Side-chain swaps in a minibinder against a bacterial mRNA interferase

The starting design is a 91-residue minibinder that meets its target, a bacterial mRNA interferase, with three strands and nearby loops. All structures and binding effects described here are computed, not measured.

Target sequence: MPSMISYSRGDVILVDIAFSGAVGHKRRPAVVISTDTFNSAGIKLIVSAITSNLTPPFRPGDSWLNDWRGAGLLKPSAVRGVGATVDKSEIIRKLGILSARDFAMIEDAIAEIPGFHR

Starting binder: RKVKDVDVDLFLYPSSKGGAVEFAIDMDVYFDNGEVKNVYGNDDKKVMMKAFKKLSKDELKEILKQIDKLTDKLAIKIVKKFISLVLLLKQ

A model of the two together, with the target as the first chain:
């Protein structure tokens, strides 16, 4: 596999992916949440969407970014607590990387989402 | 059906060509019958106009009533601009 670009946890990327309810594709920022082992194993990444809609009410699992500017974002932003699978081929480019503090906060928020915990 | 609520994401990101800022609008329109319609556009004006043209004249006017609830003033300004342009075309 000749890819010279690798993606790591906490990378902020611009993706071009299909969303439910829409015909065609959307460009959205997202953060890589999958492990380096998962990321290197194939063509898939697991990401969480980044939103600039900070209008209350707060959604469970959302984590507001403390240093969105340092992450390469141009607006105050938050990470949604819901993940999605994307192909590496859907990545347009890397925008930046979350601070360690912000990434730890999104990890905590995601870990609290109900579901499988065995 | 009537517009009950709107959720607008405005994404700003640096251009790959440098210097310029690109943007996208990702809007969900919630209707009182439970339906949701997505309107997505970017800084290609043809794409943005096409996206907003999918909404009826009445739906566009209803969105204008809901949009000021949002805290993102730039998103409000952009959405209002394109709604106004589409309404002119629909007369």
């Amino acid at each position: 596999m000749p890819s010279m670009i690798s993606y790591s946890r906490g990378d902020v990327i611009l993706v071009d992916i299909a969303f439910s309810g829409a015909v065609g594709h959307k460009r959205r920022p997202a953060v890589v949440i999958s492990t380096d082992t998962f990321n290197s194993a194939g063509i898939k990444l697991i990401v969480s969407a980044i939103t600039s809609n900070l209008t209350p009410p707060f959604r469970p699992g959302d984590s507001w970014l403390n240093d969105w500017r340092g992450a390469g974002l141009l607006k105050p932003s938050a990470v949604r607590g819901v993940g999605a699978t994307v192909d590496k081929s859907e990545i347009i480019r890397k925008l930046g990387i979350l601070s360690a503090r912000d990434f730890a906060m999104i990890e905590d928020a995601i870990a609290e989402i109900p579901g499988f915990h065995r | 059906r009537k517009v009950k609520d709107v959720d607008v994401d405005l994404f700003l990101y640096p251009s790959s060509k440098g210097g310029a800022v690109e943007f996208a609008i990702d809007m969900d329109v919630y209707f009182d019958n439970g339906e949701v319609k997505n309107v997505y556009g970017n800084d290609d004006k043809k794409v943005m106009m096409k996206a907003f043209k999918k909404l009826s004249k009445d739906e566009l006017k209803e969105i204008l009533k809901q949009i000021d609830k949002l805290t993102d003033k730039l998103a409000i300004k952009i959405v209002k601009k394109f709604i106004s342009l589409v309404l002119l075309l629909k007369q």

The binder's first strand supplies much of the interface. Its D7 and D9 form salt bridges with target R59 and R28, while F11 rests against target R28 and P29, L12 against L74 and K75, and Y13 against L14. On the second and third strands, binder D26, N38 and Y40 gather around target K26. From the loops, binder P14 reaches target R93, T71 reaches T55, and D72 pairs with K75.

The first mutant, F11D+P14F, ranks worse than the starting design. Binder F11 lies against target R28 and P29 beforehand, and P14 against target L74; afterward, the binder cannot be placed reliably. Trading an aromatic ring for a small acid may remove useful packing, but either swap could be responsible.

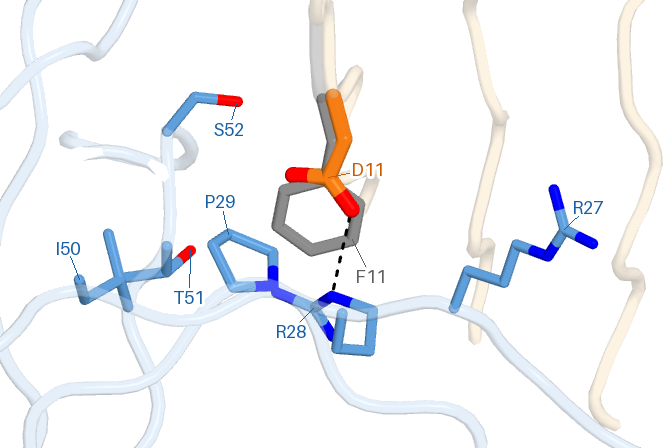
The F11D swap, with the old side chain gray, the new one orange, and target residues including R28 and P29 blue. Dashes in these pictures mark polar contacts in a single prediction; the text goes by what most predictions agree on, which may be fewer bonds.

P14E leaves predicted affinity about the same. The loop residue loses its contact with target L74 but keeps its backbone hydrogen bond to target R93, which suggests that the proline ring is dispensable. The starting design remains the incumbent.

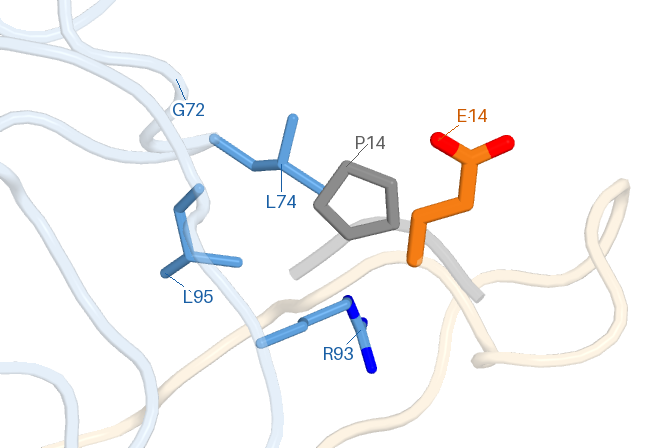
P14E with target G72, L74, R93 and L95.

With D7F+F11H, both on the first strand, predicted binding is weaker. Binder D7 gives up a hydrogen bond to target N53 and a salt bridge to R59, and the phenylalanine simply leans on N53. Histidine at 11 still meets target R28 and P29. Elsewhere, binder V8 gains a backbone hydrogen bond to target N53, and binder T71 loses one to target T55. The missing charge pair is a plausible cost, though the swaps are not separated.

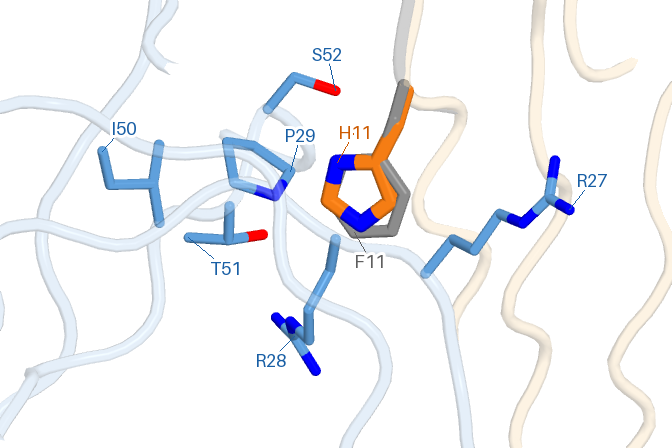
F11H among target R27, R28, P29 and I50.

S16Q ranks about level with the incumbent. The loop serine only grazes target R93, whereas the longer glutamine lies against it. That added contact brings no evident benefit, and the swap is dropped.

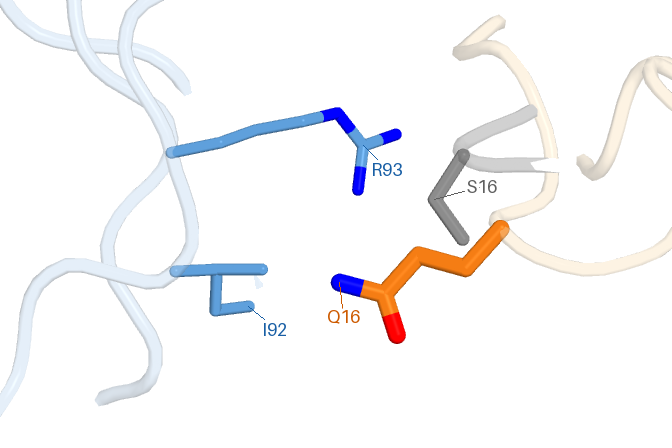
S16Q beside target I92 and R93.

Predicted binding is essentially unchanged by L70F. In this binder loop, leucine brushes target N53 and T55, and phenylalanine makes fuller contact with both. Extra hydrophobic surface may be worth little against these polar side chains, and L70 stays.

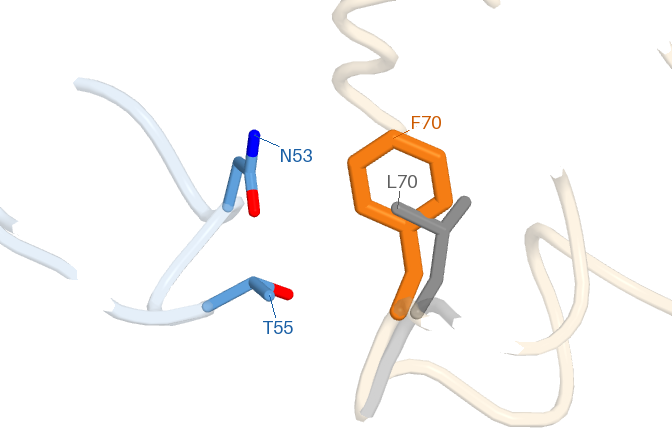
L70F beside target N53 and T55.

D72P is expected to reduce affinity sharply. The binder's loop aspartate forms a salt bridge with target K75, and the mutant has no dependable bound arrangement. Proline both removes the charge and restricts the backbone, so either effect could explain the loss.

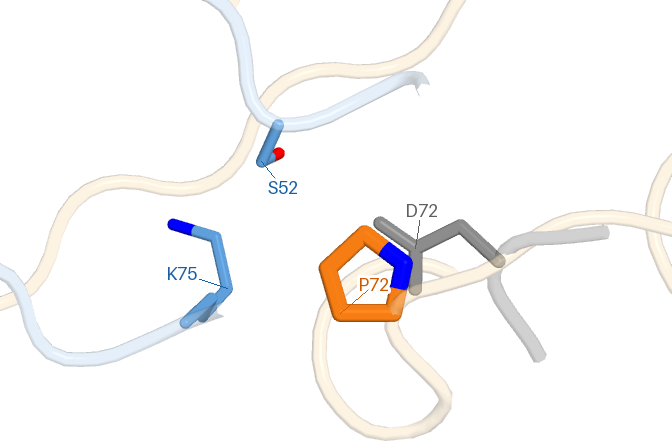
D72P with target S52 and K75.

With D9L, the modelled interaction gets far weaker. On the first strand, binder D9 pairs with target R28 and hydrogen bonds to target T51 and the backbone of N53. Leucine is similar in size but its side chain can make none of these bonds, and the binder's placement becomes uncertain. This polar site appears to need more than something to fill it.

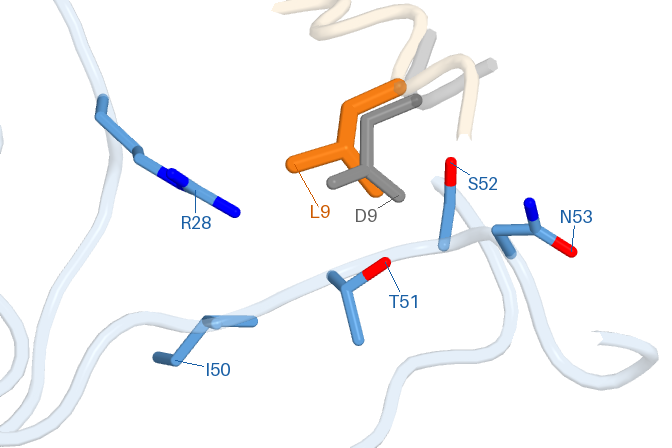
D9L among target R28, T51, S52 and N53.

Y40I, on the third strand, ranks far worse. The tyrosine lies along target K26 and hydrogen bonds to the backbone of target R27; with isoleucine, no convincing complex emerges. A shorter, branched side chain without a hydroxyl probably cannot cover both roles.

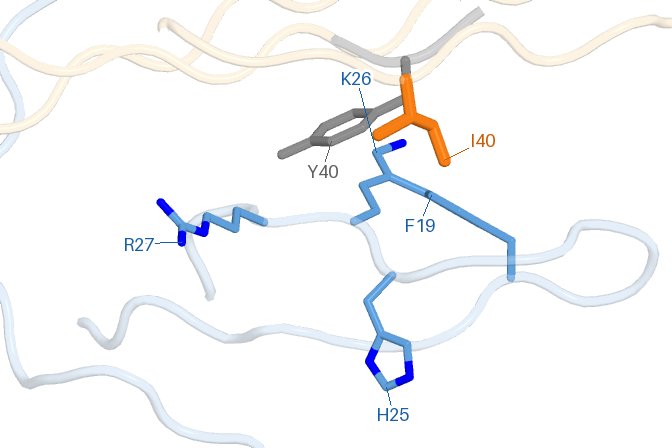
Y40I with target F19, H25, K26 and R27.

For T71Y, predicted affinity decreases. The loop threonine hydrogen bonds to target T55 through both backbone and side chain. Tyrosine keeps the backbone bond and lies against target L54 and T55, but that packing apparently does not make up for the lost side-chain bond.

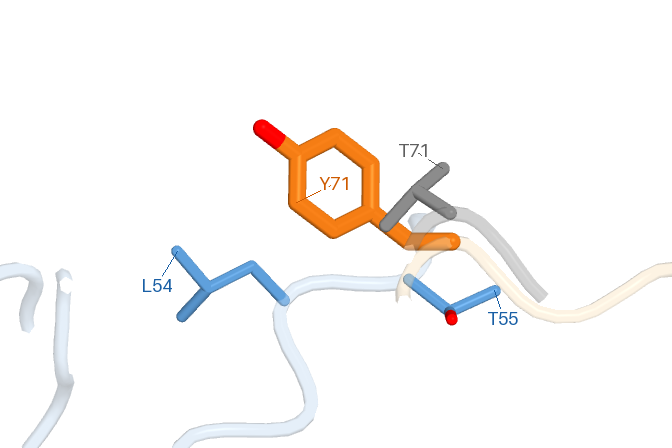
T71Y beside target L54 and T55.

With A24V, predicted affinity increases. This second-strand position makes only glancing contact with target R27, whether alanine or valine, but binder Y13 gains a hydrogen bond to that arginine. The benefit may be indirect: valine favors strand conformations and could steady the sheet or shift its neighbors. The A24V mutant becomes the incumbent.

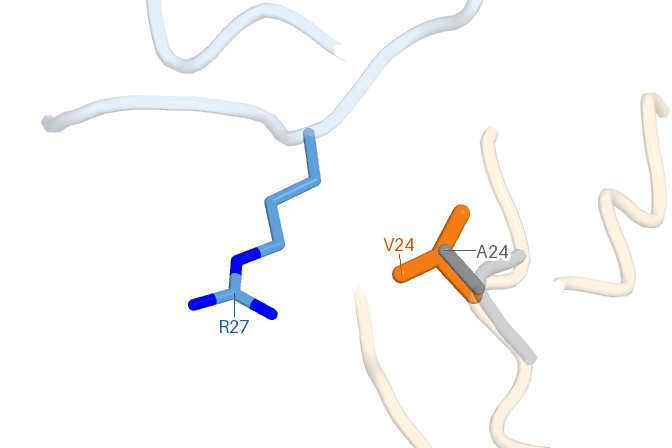
A24V beside target R27.

On that background, F11N makes predicted binding much weaker. In the incumbent, the ring sits against target L14 and P29, while the asparagine mutant has no trustworthy position on the target. This swap isolates position 11 and suggests that a small polar side chain is a poor match for the nonpolar patch.

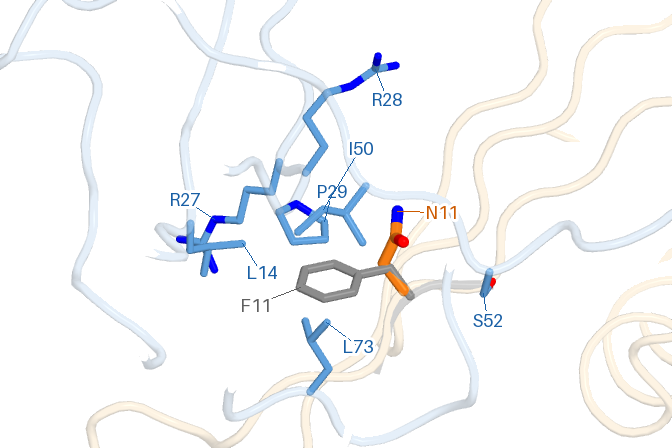
F11N among target L14, R27, R28, P29 and L73.

Y40H+A51Q ranks far below the incumbent. Before the swaps, binder Y40 engages target K26 and the R27 backbone, whereas A51, in the binder's first helix, has no lasting contact with the target. Afterward, the bound geometry is unresolved. The tyrosine's loss is the likelier cause, although this pair cannot exclude an effect in the helix.

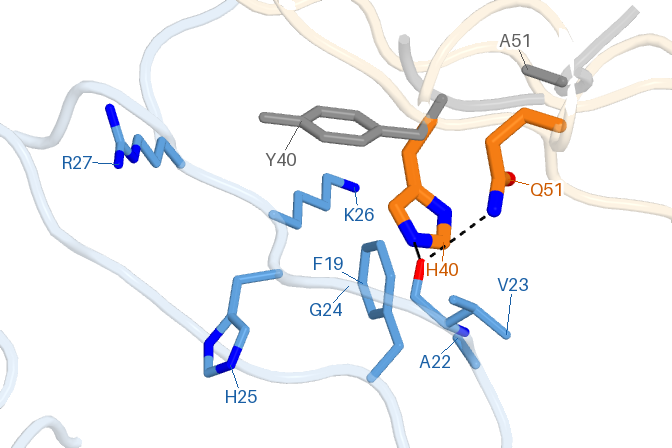
The Y40H+A51Q mutant, with target residues including F19, H25, K26 and R27.

S15E+L74D is expected to enhance affinity. Binder position 15, in a loop, only skims target R93 before and after, and binder position 74, in the third helix, goes from no steady contact to a light touch on target K75. Elsewhere, binder F11 gains contact with target R27 and R28, binder Y13 trades its hydrogen bond to R27 for packing, and binder E22 loses a salt bridge to R27. Two added acids may suit this basic surface, but neither can be credited alone. Both join A24V in the incumbent.

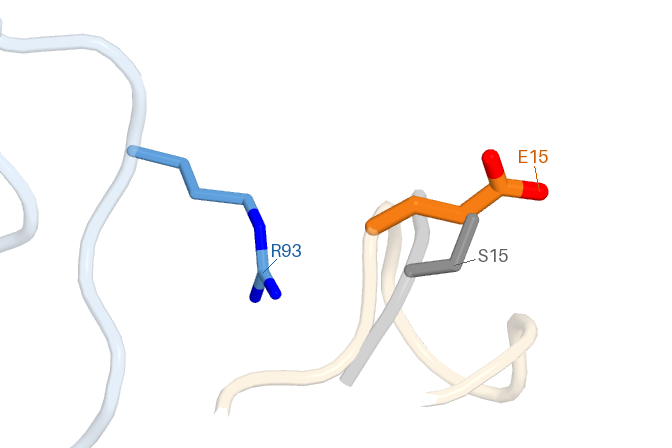
S15E beside target R93.

V8P+E62A ranks worse than that design. First-strand position 8 grazes target N53 with either side chain, and position 62, in the second helix, has no persistent target contact either way. Binder D9 does lose its packing against target R28. Proline may distort the strand next to that aspartate, though a cost from the helix swap cannot be excluded.

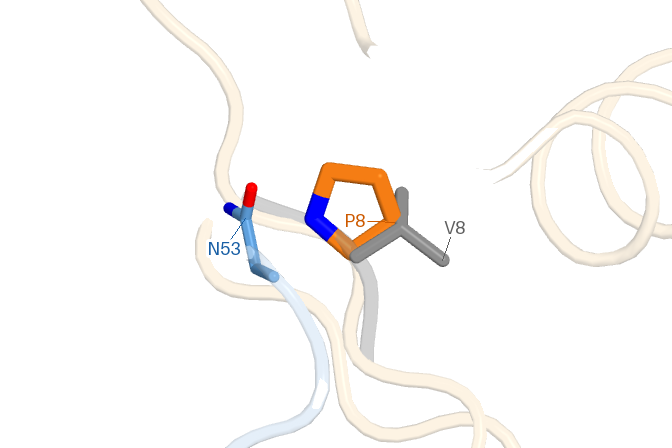
V8P beside target N53.

With P14K, the modelled interaction gets stronger. Lysine keeps the backbone hydrogen bond to target R93 and adds no contact of its own. Its neighbor, binder E15, gains a salt bridge to target R27, packing against I92 and a backbone hydrogen bond to R93. Meanwhile, binder D9 and L10 each lose a hydrogen bond to target S52, and D9 loses packing against R28. Replacing proline may let the loop bring E15 into position, a benefit unavailable to the earlier P14E mutant, which had serine at 15. P14K is carried forward.

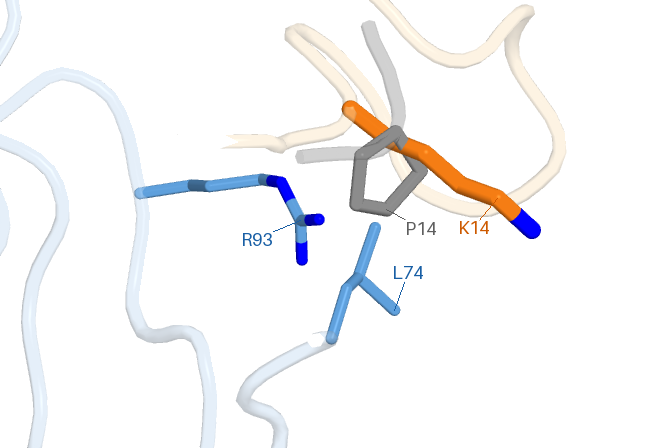
P14K with target L74 and R93.

Y40H, now on its own, makes predicted binding far weaker. Tyrosine rests on target F19 and K26 and bonds to the R27 backbone; histidine instead meets target G24 and the H25 backbone. Binder F11 loses contact with target R27 and R28, and E15 with I92, while binder L10, F11 and V24 pick up contacts with target S52, L95 and R27, respectively. The shorter ring probably cannot reach the tyrosine's partners, which would also fit the earlier swaps here. Y40 stays.

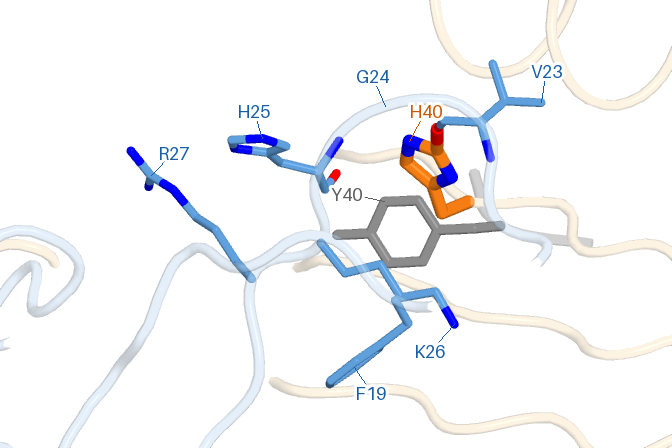
Y40H among target F19, G24, H25, K26 and R27.

The best design overall is A24V+S15E+L74D+P14K. It ranks far better than the start, and its interface is predicted with confidence.

Final binder: RKVKDVDVDLFLYKESKGGAVEFVIDMDVYFDNGEVKNVYGNDDKKVMMKAFKKLSKDELKEILKQIDKLTDKDAIKIVKKFISLVLLLKQ

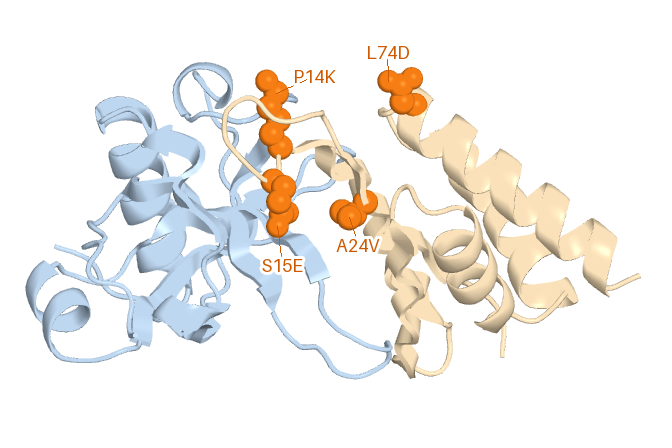
The final complex, with the target pale blue, the binder pale orange, and the side chains that differ from the start as orange spheres.

Against this target, the predictions favor acids facing its arginines and lysines, with aromatic rings packed among them. Binder D9 pairs with target R28 in a tight polar site, D7 with R59 and R80, D26 with K26 and R28, and D72 with K75. Position 11 favors phenylalanine against target L14, R27, R28 and P29, and position 40 favors tyrosine, which can both lie along target K26 and reach the R27 backbone. Threonine is preferred to tyrosine at 71. Binder L12, Y13, V21 and N38 also contact the target, though no swap tests them.

Around these anchors, the predictions favor valine at 24, the acid pair at 15 and 74, and lysine at 14 beside E15, changes that seem to act largely through neighboring residues. They disfavor a hydrophobic replacement for D9, a small polar residue at 11, shorter side chains at 40 and proline at 72, and they give no clear reward for extra packing at 16 or 70.